Mutations in a minibinder against competence protein ComEA

The binder covered two surfaces of ComEA, a competence protein from Gammaproteobacteria. One was a hydrophobic N-terminal helix rich in leucine and phenylalanine. The other was a polar patch, where a glycine-containing loop offered backbone groups among charged side chains. The 79-residue binder met both mainly through its second and third helices. All structures and effects on binding described here came from computation, not from experiment.

Target sequence: MNPSIWLKRLFLSFILISSFAFADIPATVNINTADAATLAEVLSGIGEVRAQEIVKWRSTHGNFTSIEQLAEVKGVGARVIEKNRERIVLQ

Starting binder: SRAEEIREGIAELRRHLESGRYDEETRETIREIIALAEELLELERAADAGEEDDVQRRFRVTLWRPFRPMLPLIRARLQ

Predicted starting complex, target first:
Amino acid sequence: MNPSIWLKRLFLSFILISSFAFADIPATVNINTADAATLAEVLSGIGEVRAQEIVKWRSTHGNFTSIEQLAEVKGVGARVIEKNRERIVLQ
Amino acid sequence: SRAEEIREGIAELRRHLESGRYDEETRETIREIIALAEELLELERAADAGEEDDVQRRFRVTLWRPFRPMLPLIRARLQ
């Protein structure tokens, strides 16, 4: 099959899927149950690296009992916590 | 890491672009994919640096979801 046709079809599919998915990010995320990918999607200023640190923290320390405990996670500071406070649930 | 996956994908696509194996329409599509990958890489950097705003977050999520599975398909087909 001509690579140009296949590659164009794949890229067009990507564009269509991206346009459709743009509007559907959850309003909140449970920091005790969500995986790193979901944490990174919902929490602003928290990328893959910090999201993985959140998951690692709870796997070694147990569930978060307050939003403020996120400050104990490497690279998560007060500003990022306050920006996301309304997006965080514990249960 | 996502950033490393994206960088490796860009490097491979650039090698294909420089190979001379493809017609101009294919090369144009490869350039568009690279441009998108570079935007996603900057969005990942901004998120990890704590510099991301809500619009950037929505773009990062929207682009990453379909982009990740597309990379291995492109690599397999272009060889």
């Amino acid at each position: 099959m001509n690579p140009s046709i296949w590659l164009k079809r794949l890229f067009l599919s990507f564009i269509l899927i991206s346009s459709f998915a743009f509007a559907d990010i959850p309003a909140t995320v449970n920091i005790n149950t969500a995986d790193a990918a979901t944490l990174a999607e919902v929490l602003s200023g928290i990328g893959e690296v910090r999201a993985q640190e959140i998951v690692k923290w709870r796997s070694t320390h147990g569930n978060f009992t307050s939003i403020e405990q996120l400050a104990e996670v490497k690279g998560v500071g007060a500003r990022v916590i306050e920006k996301n406070r309304e997006r965080i649930v514990l249960q | 890491s996502r950033a490393e996956e994206i960088r490796e994908g860009i490097a491979e696509l650039r090698r294909h672009l420089e190979s001379g194996r493809y017609d101009e329409e294919t090369r144009e599509t490869i350039r568009e994919i690279i441009a998108l990958a570079e935007e996603l890489l900057e969005l990942e950097r901004a998120a990890d640096a704590g510099e991301e705003d809500d619009v950037q977050r929505r773009f990062r999520v929207t682009l990453w979801r379909p982009f990740r599975p597309m990379l291995p398909l492109i690599r397999a087909r272009l060889q």

Every mutation was in the binder. Each mutant was made from, and compared with, the parent sequence, meaning the best design up to that point.

1. Arg77Val ranked better and became the parent sequence. In helix 3, the arginine had hydrogen-bonded to the backbone of target Met1 and rested against Trp6. Valine gave up that bond but nestled among target Pro3, Trp6 and Leu7. A compact hydrophobic side chain probably suited this nonpolar patch better than a long, charged one.

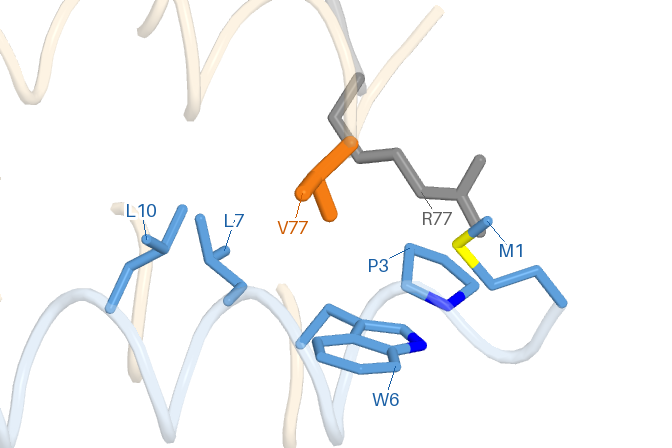
Arg77Val, with the old side chain in gray, the new one in orange and target Met1, Pro3, Trp6, Leu7 and Leu10 in blue. The close-ups each come from a single predicted structure, whose polar contacts are dashed; the text follows the consensus of the predictions, so the two can differ.

2. Arg2Lys/Pro66Gly gave a predicted gain and was carried forward. Lysine in helix 1 kept the packing and backbone hydrogen bond with target Glu48. In helix 3, proline had lain against target Phe14 and Ile17, whereas glycine only grazed Phe14. The contacts did not explain the gain; removing a proline may have eased helical strain, but neither mutation was tested alone.

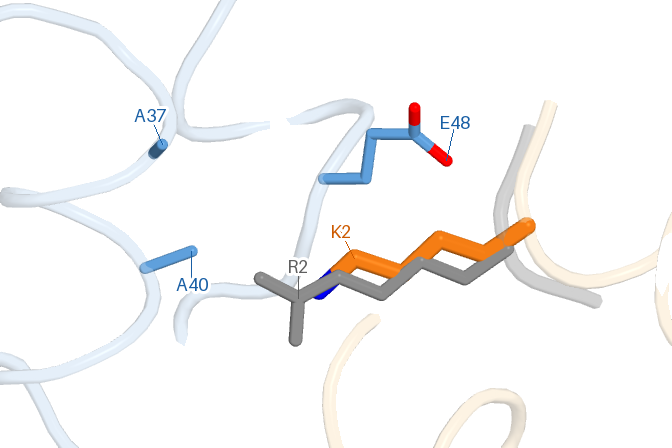
Arg2Lys beside target Ala37, Ala40 and Glu48.

3. With Gly9Ala/Thr62Gly/Met70Phe, the modelled interface improved, and all three were kept. Position 9 in helix 1 stayed clear of the target. In helix 3, Gly62 made a backbone hydrogen bond to target Ser18, which threonine had only brushed. Phe70 spread across target Leu10, Ser13, Phe14 and Ile17, where methionine had reached just Phe14. The broad ring plausibly covered this helix better, though its share of the gain could not be separated.

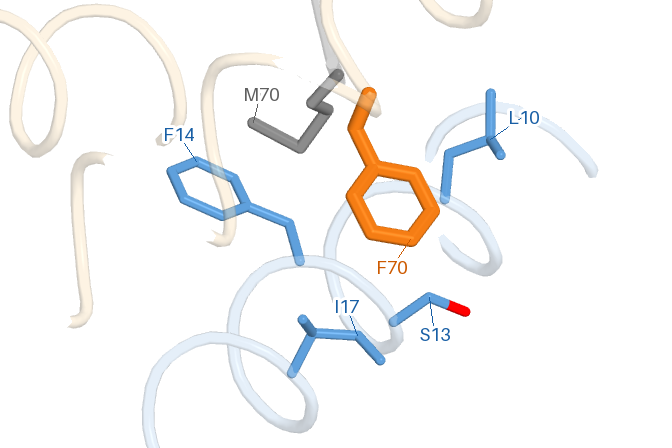
Met70Phe with target Leu10, Ser13, Phe14 and Ile17.

4. Ser1Asn/Glu52Leu/Val77Gln ranked far worse and was discarded. The model could not place this mutant reliably, so its contacts were unknown. In the parent sequence, Ser1 had skimmed target Glu48, loop residue Glu52 had hydrogen-bonded to target Ser44, Gly45 and Lys83, and Val77 had sat on the hydrophobic helix. Disturbing the loop or making position 77 polar could each have contributed.

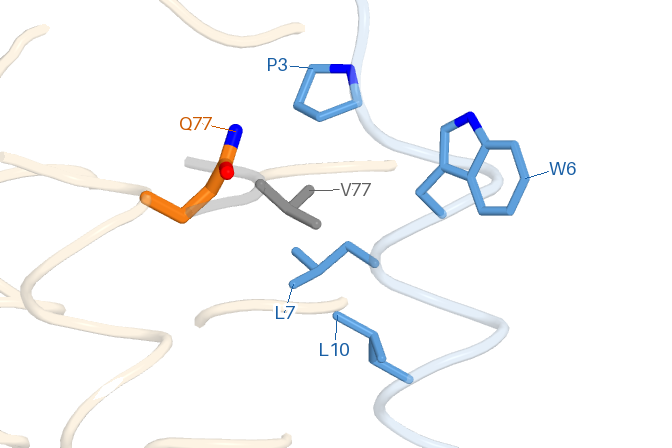
Val77Gln laid onto the earlier design's pose, with target Pro3, Trp6, Leu7 and Leu10.

5. Predicted affinity rose with Pro69Ile, which joined the parent sequence. The proline in helix 3 had made no lasting contact, and isoleucine only brushed target Ile17. So light a touch hardly explained the gain. A more regular helix was a plausible cause, since proline lacks the amide hydrogen used in helical hydrogen bonds.

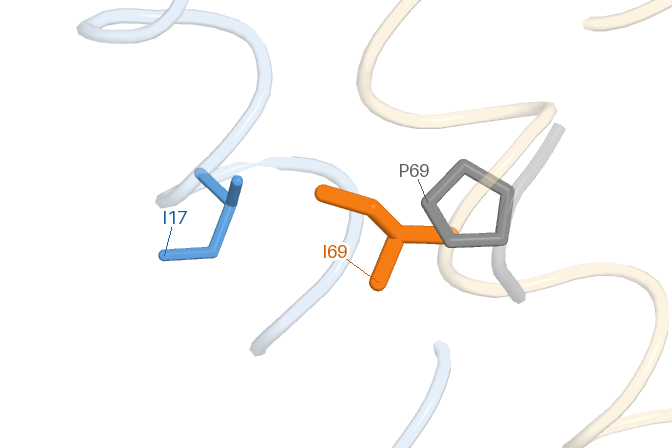
Pro69Ile next to target Ile17.

6. Arg58Ile/Val77Phe left the ranking about the same and was not kept. Isoleucine in helix 3 leaned on target Phe22, as arginine had. Phe77 retained valine's contacts with target Pro3, Trp6 and Leu7, but not Leu10. Both sites appeared to accept other nonpolar packing, unless opposing effects cancelled.

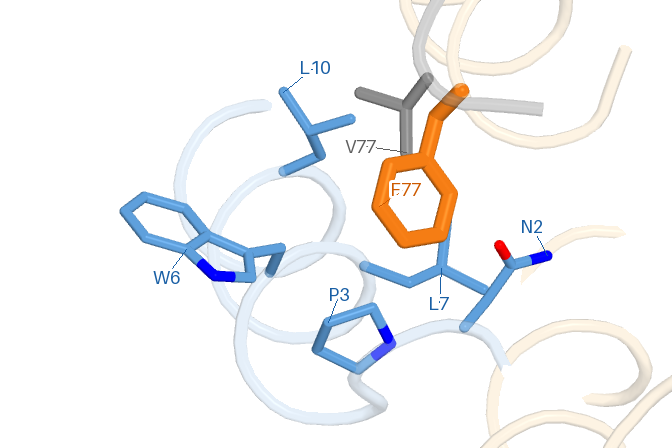
Val77Phe with target Asn2, Pro3, Trp6, Leu7 and Leu10.

7. Trp64Arg was less likely to bind, by the model, and was dropped. The tryptophan in helix 3 had no persistent target contact, and arginine came just within reach of target Ala37 and Glu48. Elsewhere, some contacts formed, while binder Arg57 and Leu78 lost their packing against target Val42 and Leu7, respectively. The tryptophan may have supported the binder's own fold.

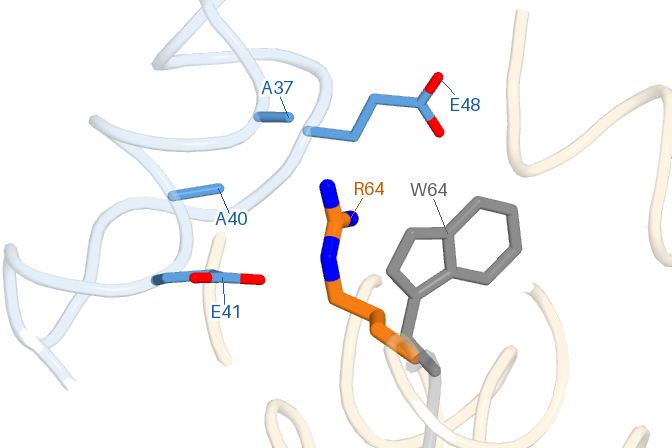
Trp64Arg near target Ala37, Ala40, Glu41 and Glu48.

8. Glu32Gln made no clear difference to predicted affinity, so the parent sequence stayed. Both side chains reached from helix 2 to lie against target Phe11. That contact probably depended on their shared carbon chain more than on charge.

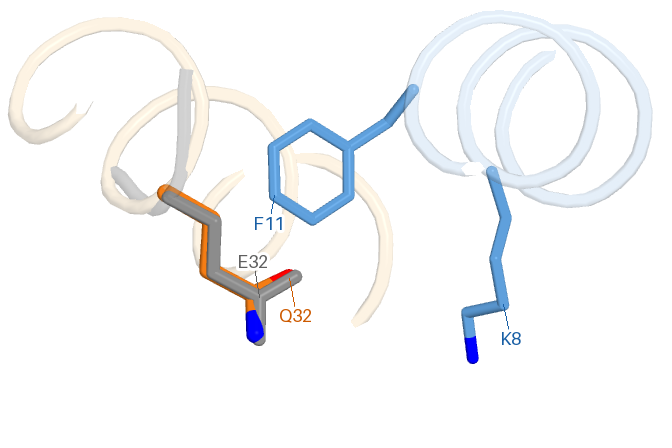
Glu32Gln with target Lys8 and Phe11.

9. Asp54Phe brought a predicted loss and was set aside. At the start of helix 3, aspartate had formed a salt bridge with target Arg87. Phenylalanine instead pressed against target Ser44, Lys83 and Arg87. On this polar, positively charged patch, extra packing apparently could not replace the charge pair.

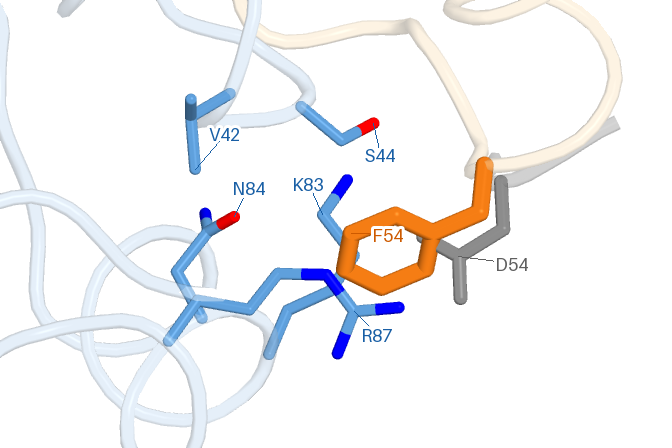
Asp54Phe with target Val42, Ser44, Lys83, Asn84 and Arg87.

10. The modelled interface deteriorated sharply with Val61Ser, and valine was retained. From helix 3, it had packed against target Ile25 and Glu41. Serine hydrogen-bonded to Glu41 but no longer reached Ile25, and binder Phe67 lost contact with target Phe14. The new bond seemed a poor exchange for nonpolar packing.

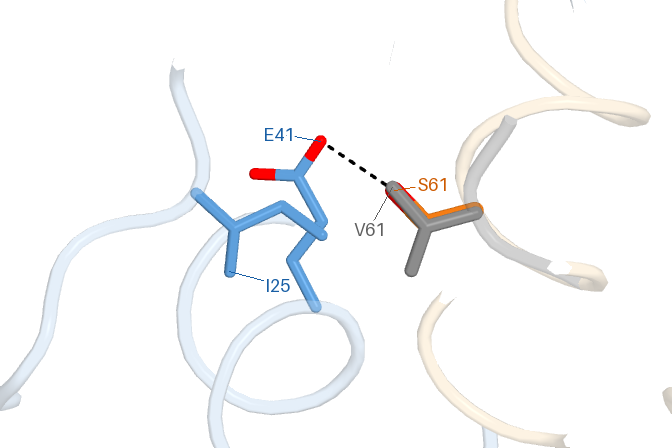
Val61Ser beside target Ile25 and Glu41.

11. Arg58His ranked about level with the parent sequence and was not adopted. Histidine rested on target Phe22, as arginine and isoleucine had, suggesting that this contact did not require a positive charge or one particular shape.

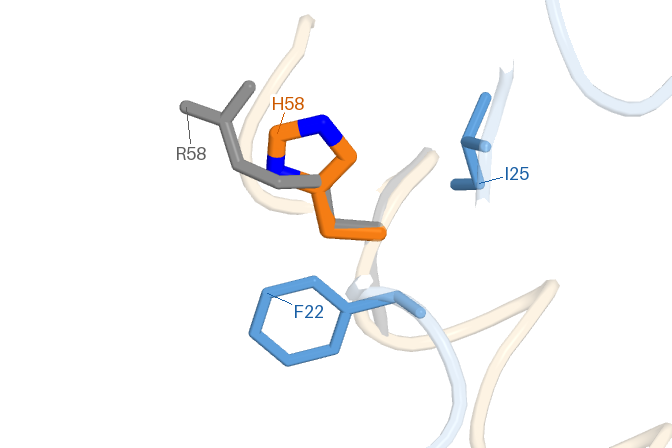
Arg58His with target Phe22 and Ile25.

12. Predicted affinity fell with Arg65Met/Leu78Ile, and neither helix 3 mutation was kept. Methionine still touched target Ala21 but lost arginine's hydrogen bond to that backbone and its salt bridge with target Glu41. Ile78 preserved leucine's contact with target Leu7. The missing polar bonds offered the likelier explanation, although the two mutations were not separated.

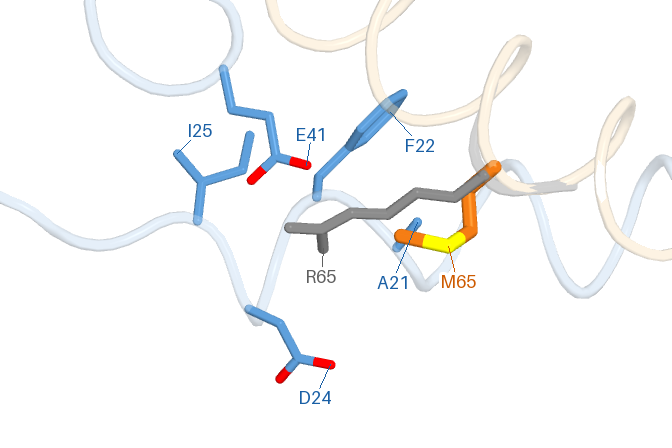
Arg65Met with target Ala21, Phe22, Asp24, Ile25 and Glu41.

13. Glu52His/Val77Trp produced a large predicted loss and was rejected. No trustworthy arrangement of the complex emerged. Histidine may have upset the loop's hydrogen bonds to target Ser44, Gly45 and Lys83, or tryptophan may have been too bulky for valine's place beside target Trp6 and Leu7. Mutant 4 had also changed both positions, so the cause remained open.

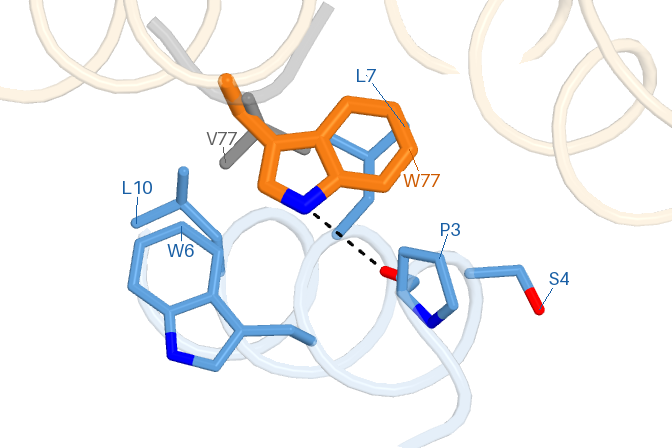
Val77Trp with target Pro3, Ser4, Trp6, Leu7 and Leu10.

14. Glu32Met was about as likely to bind as the parent sequence, by the model, and was not carried forward. Methionine lay against target Phe11, just as glutamate and glutamine had. Binder Glu25 gained a salt bridge with target Lys8, but neither this nor the more hydrophobic side chain brought an evident benefit.

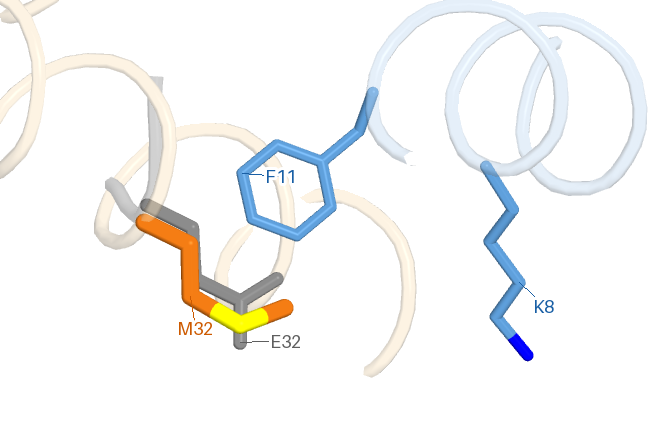
Glu32Met beside target Lys8 and Phe11.

15. Lys2His/Ala37Leu improved the modelled interface and became the parent sequence. Histidine kept lysine's packing and backbone hydrogen bond with target Glu48. In helix 2, leucine reached target Phe14, where alanine had made no stable contact. Added hydrophobic packing was a plausible source of the gain, though neither mutation was tried alone.

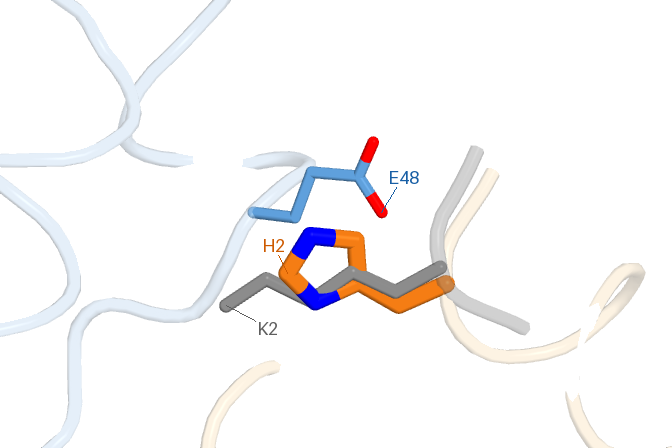
Lys2His next to target Glu48.

16. Phe70Tyr left predicted affinity essentially unchanged, and phenylalanine stayed. Tyrosine covered the same target residues, Leu10, Ser13, Phe14 and Ile17, and added a hydrogen bond to Ser13. That bond may only have repaid the cost of taking the hydroxyl out of water.

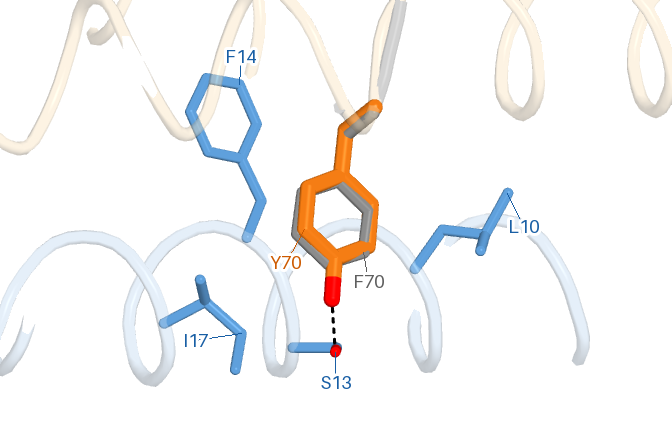
Phe70Tyr with target Leu10, Ser13, Phe14 and Ile17.

17. Ala47Gln/Asp54Glu ranked far worse and was discarded. In helix 2, alanine had only skimmed the target loop, whereas glutamine pressed against it and hydrogen-bonded to the backbone of target Ala40 and Ile46. Glu54 kept the salt bridge with target Arg87 but lost a hydrogen bond to Ser44. Binder Asp48 also lost its packing against target Gly47 and its bonds to Glu48 and Val49. Either longer side chain might have displaced it.

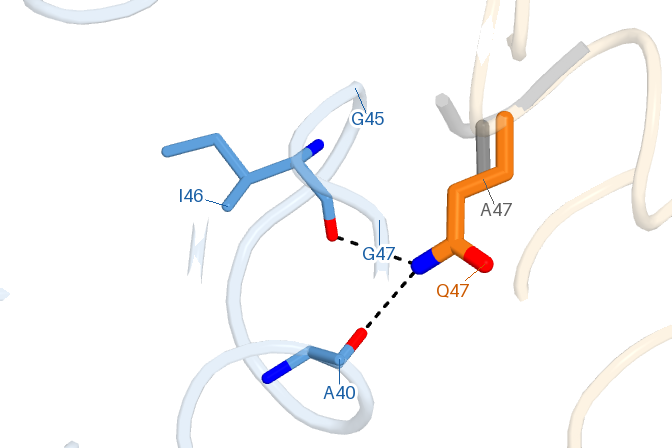
Ala47Gln with target Ala40, Gly45, Ile46 and Gly47.

18. Predicted affinity fell steeply with Asp48Thr, which was not kept. Aspartate in helix 2 had packed against target Gly47 and Val49 and hydrogen-bonded to the backbone of Glu48 and Val49. Threonine merely grazed target Arg50. A carboxylate suits the free amide groups at the start of a helix, and a neutral, branched side chain probably could not cap this target helix in the same way.

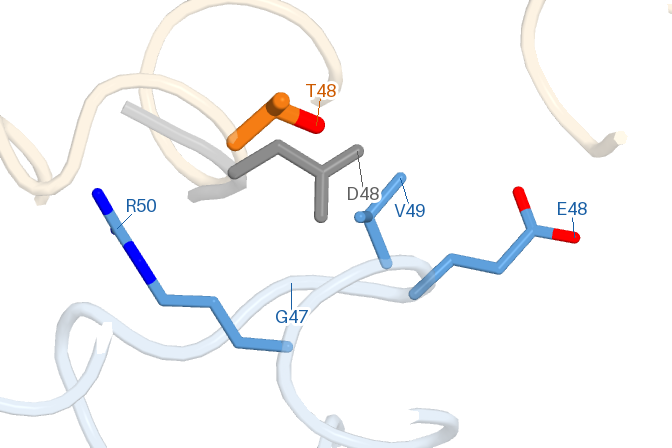
Asp48Thr with target Gly47, Glu48, Val49 and Arg50.

The best design overall was mutant 15, which carried Arg2His/Gly9Ala/Ala37Leu/Thr62Gly/Pro66Gly/Pro69Ile/Met70Phe/Arg77Val relative to the start. It ranked far better than the starting binder, and its interface was predicted with confidence.

Final binder: SHAEEIREAIAELRRHLESGRYDEETRETIREIIALLEELLELERAADAGEEDDVQRRFRVGLWRGFRIFLPLIRAVLQ

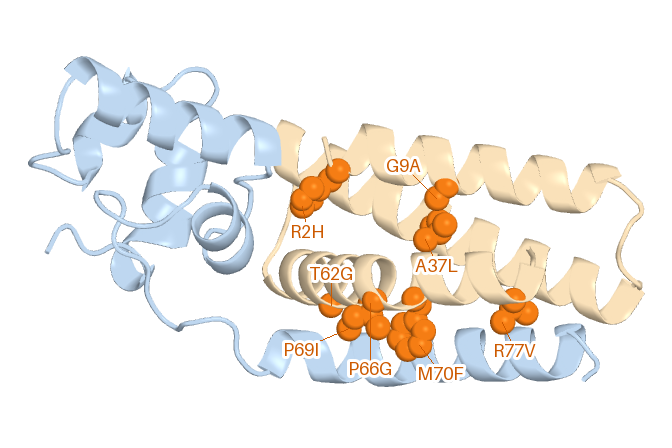
The whole final complex, with the target in pale blue, the binder in pale orange and side chains that differ from the start as orange spheres.

Along the target's N-terminal helix, the predictions favored hydrophobic cover. Valine outranked arginine at binder position 77, and Leu37 and an aromatic ring at 70 each arrived in an improved combination, joining Ile33, Leu36, Phe67, Leu73, Ile74 and Leu78. Binder Val61 supplied important packing against target Ile25. Positions 32 and 58 tolerated every replacement tried, and both mutants that removed a proline from helix 3 ranked better.

On the polar patch, the predictions favored short acidic side chains: binder Asp48 against the backbone of target Glu48 and Val49, and binder Asp54 against target Ser44 and Arg87. They also favored keeping binder Trp64 and, on the less certain evidence of combined mutations, Glu52, Arg65 and a small residue at 47. The changes to avoid, by the model, were those that removed these polar anchors or traded the nonpolar packing at position 61 for a hydrogen bond.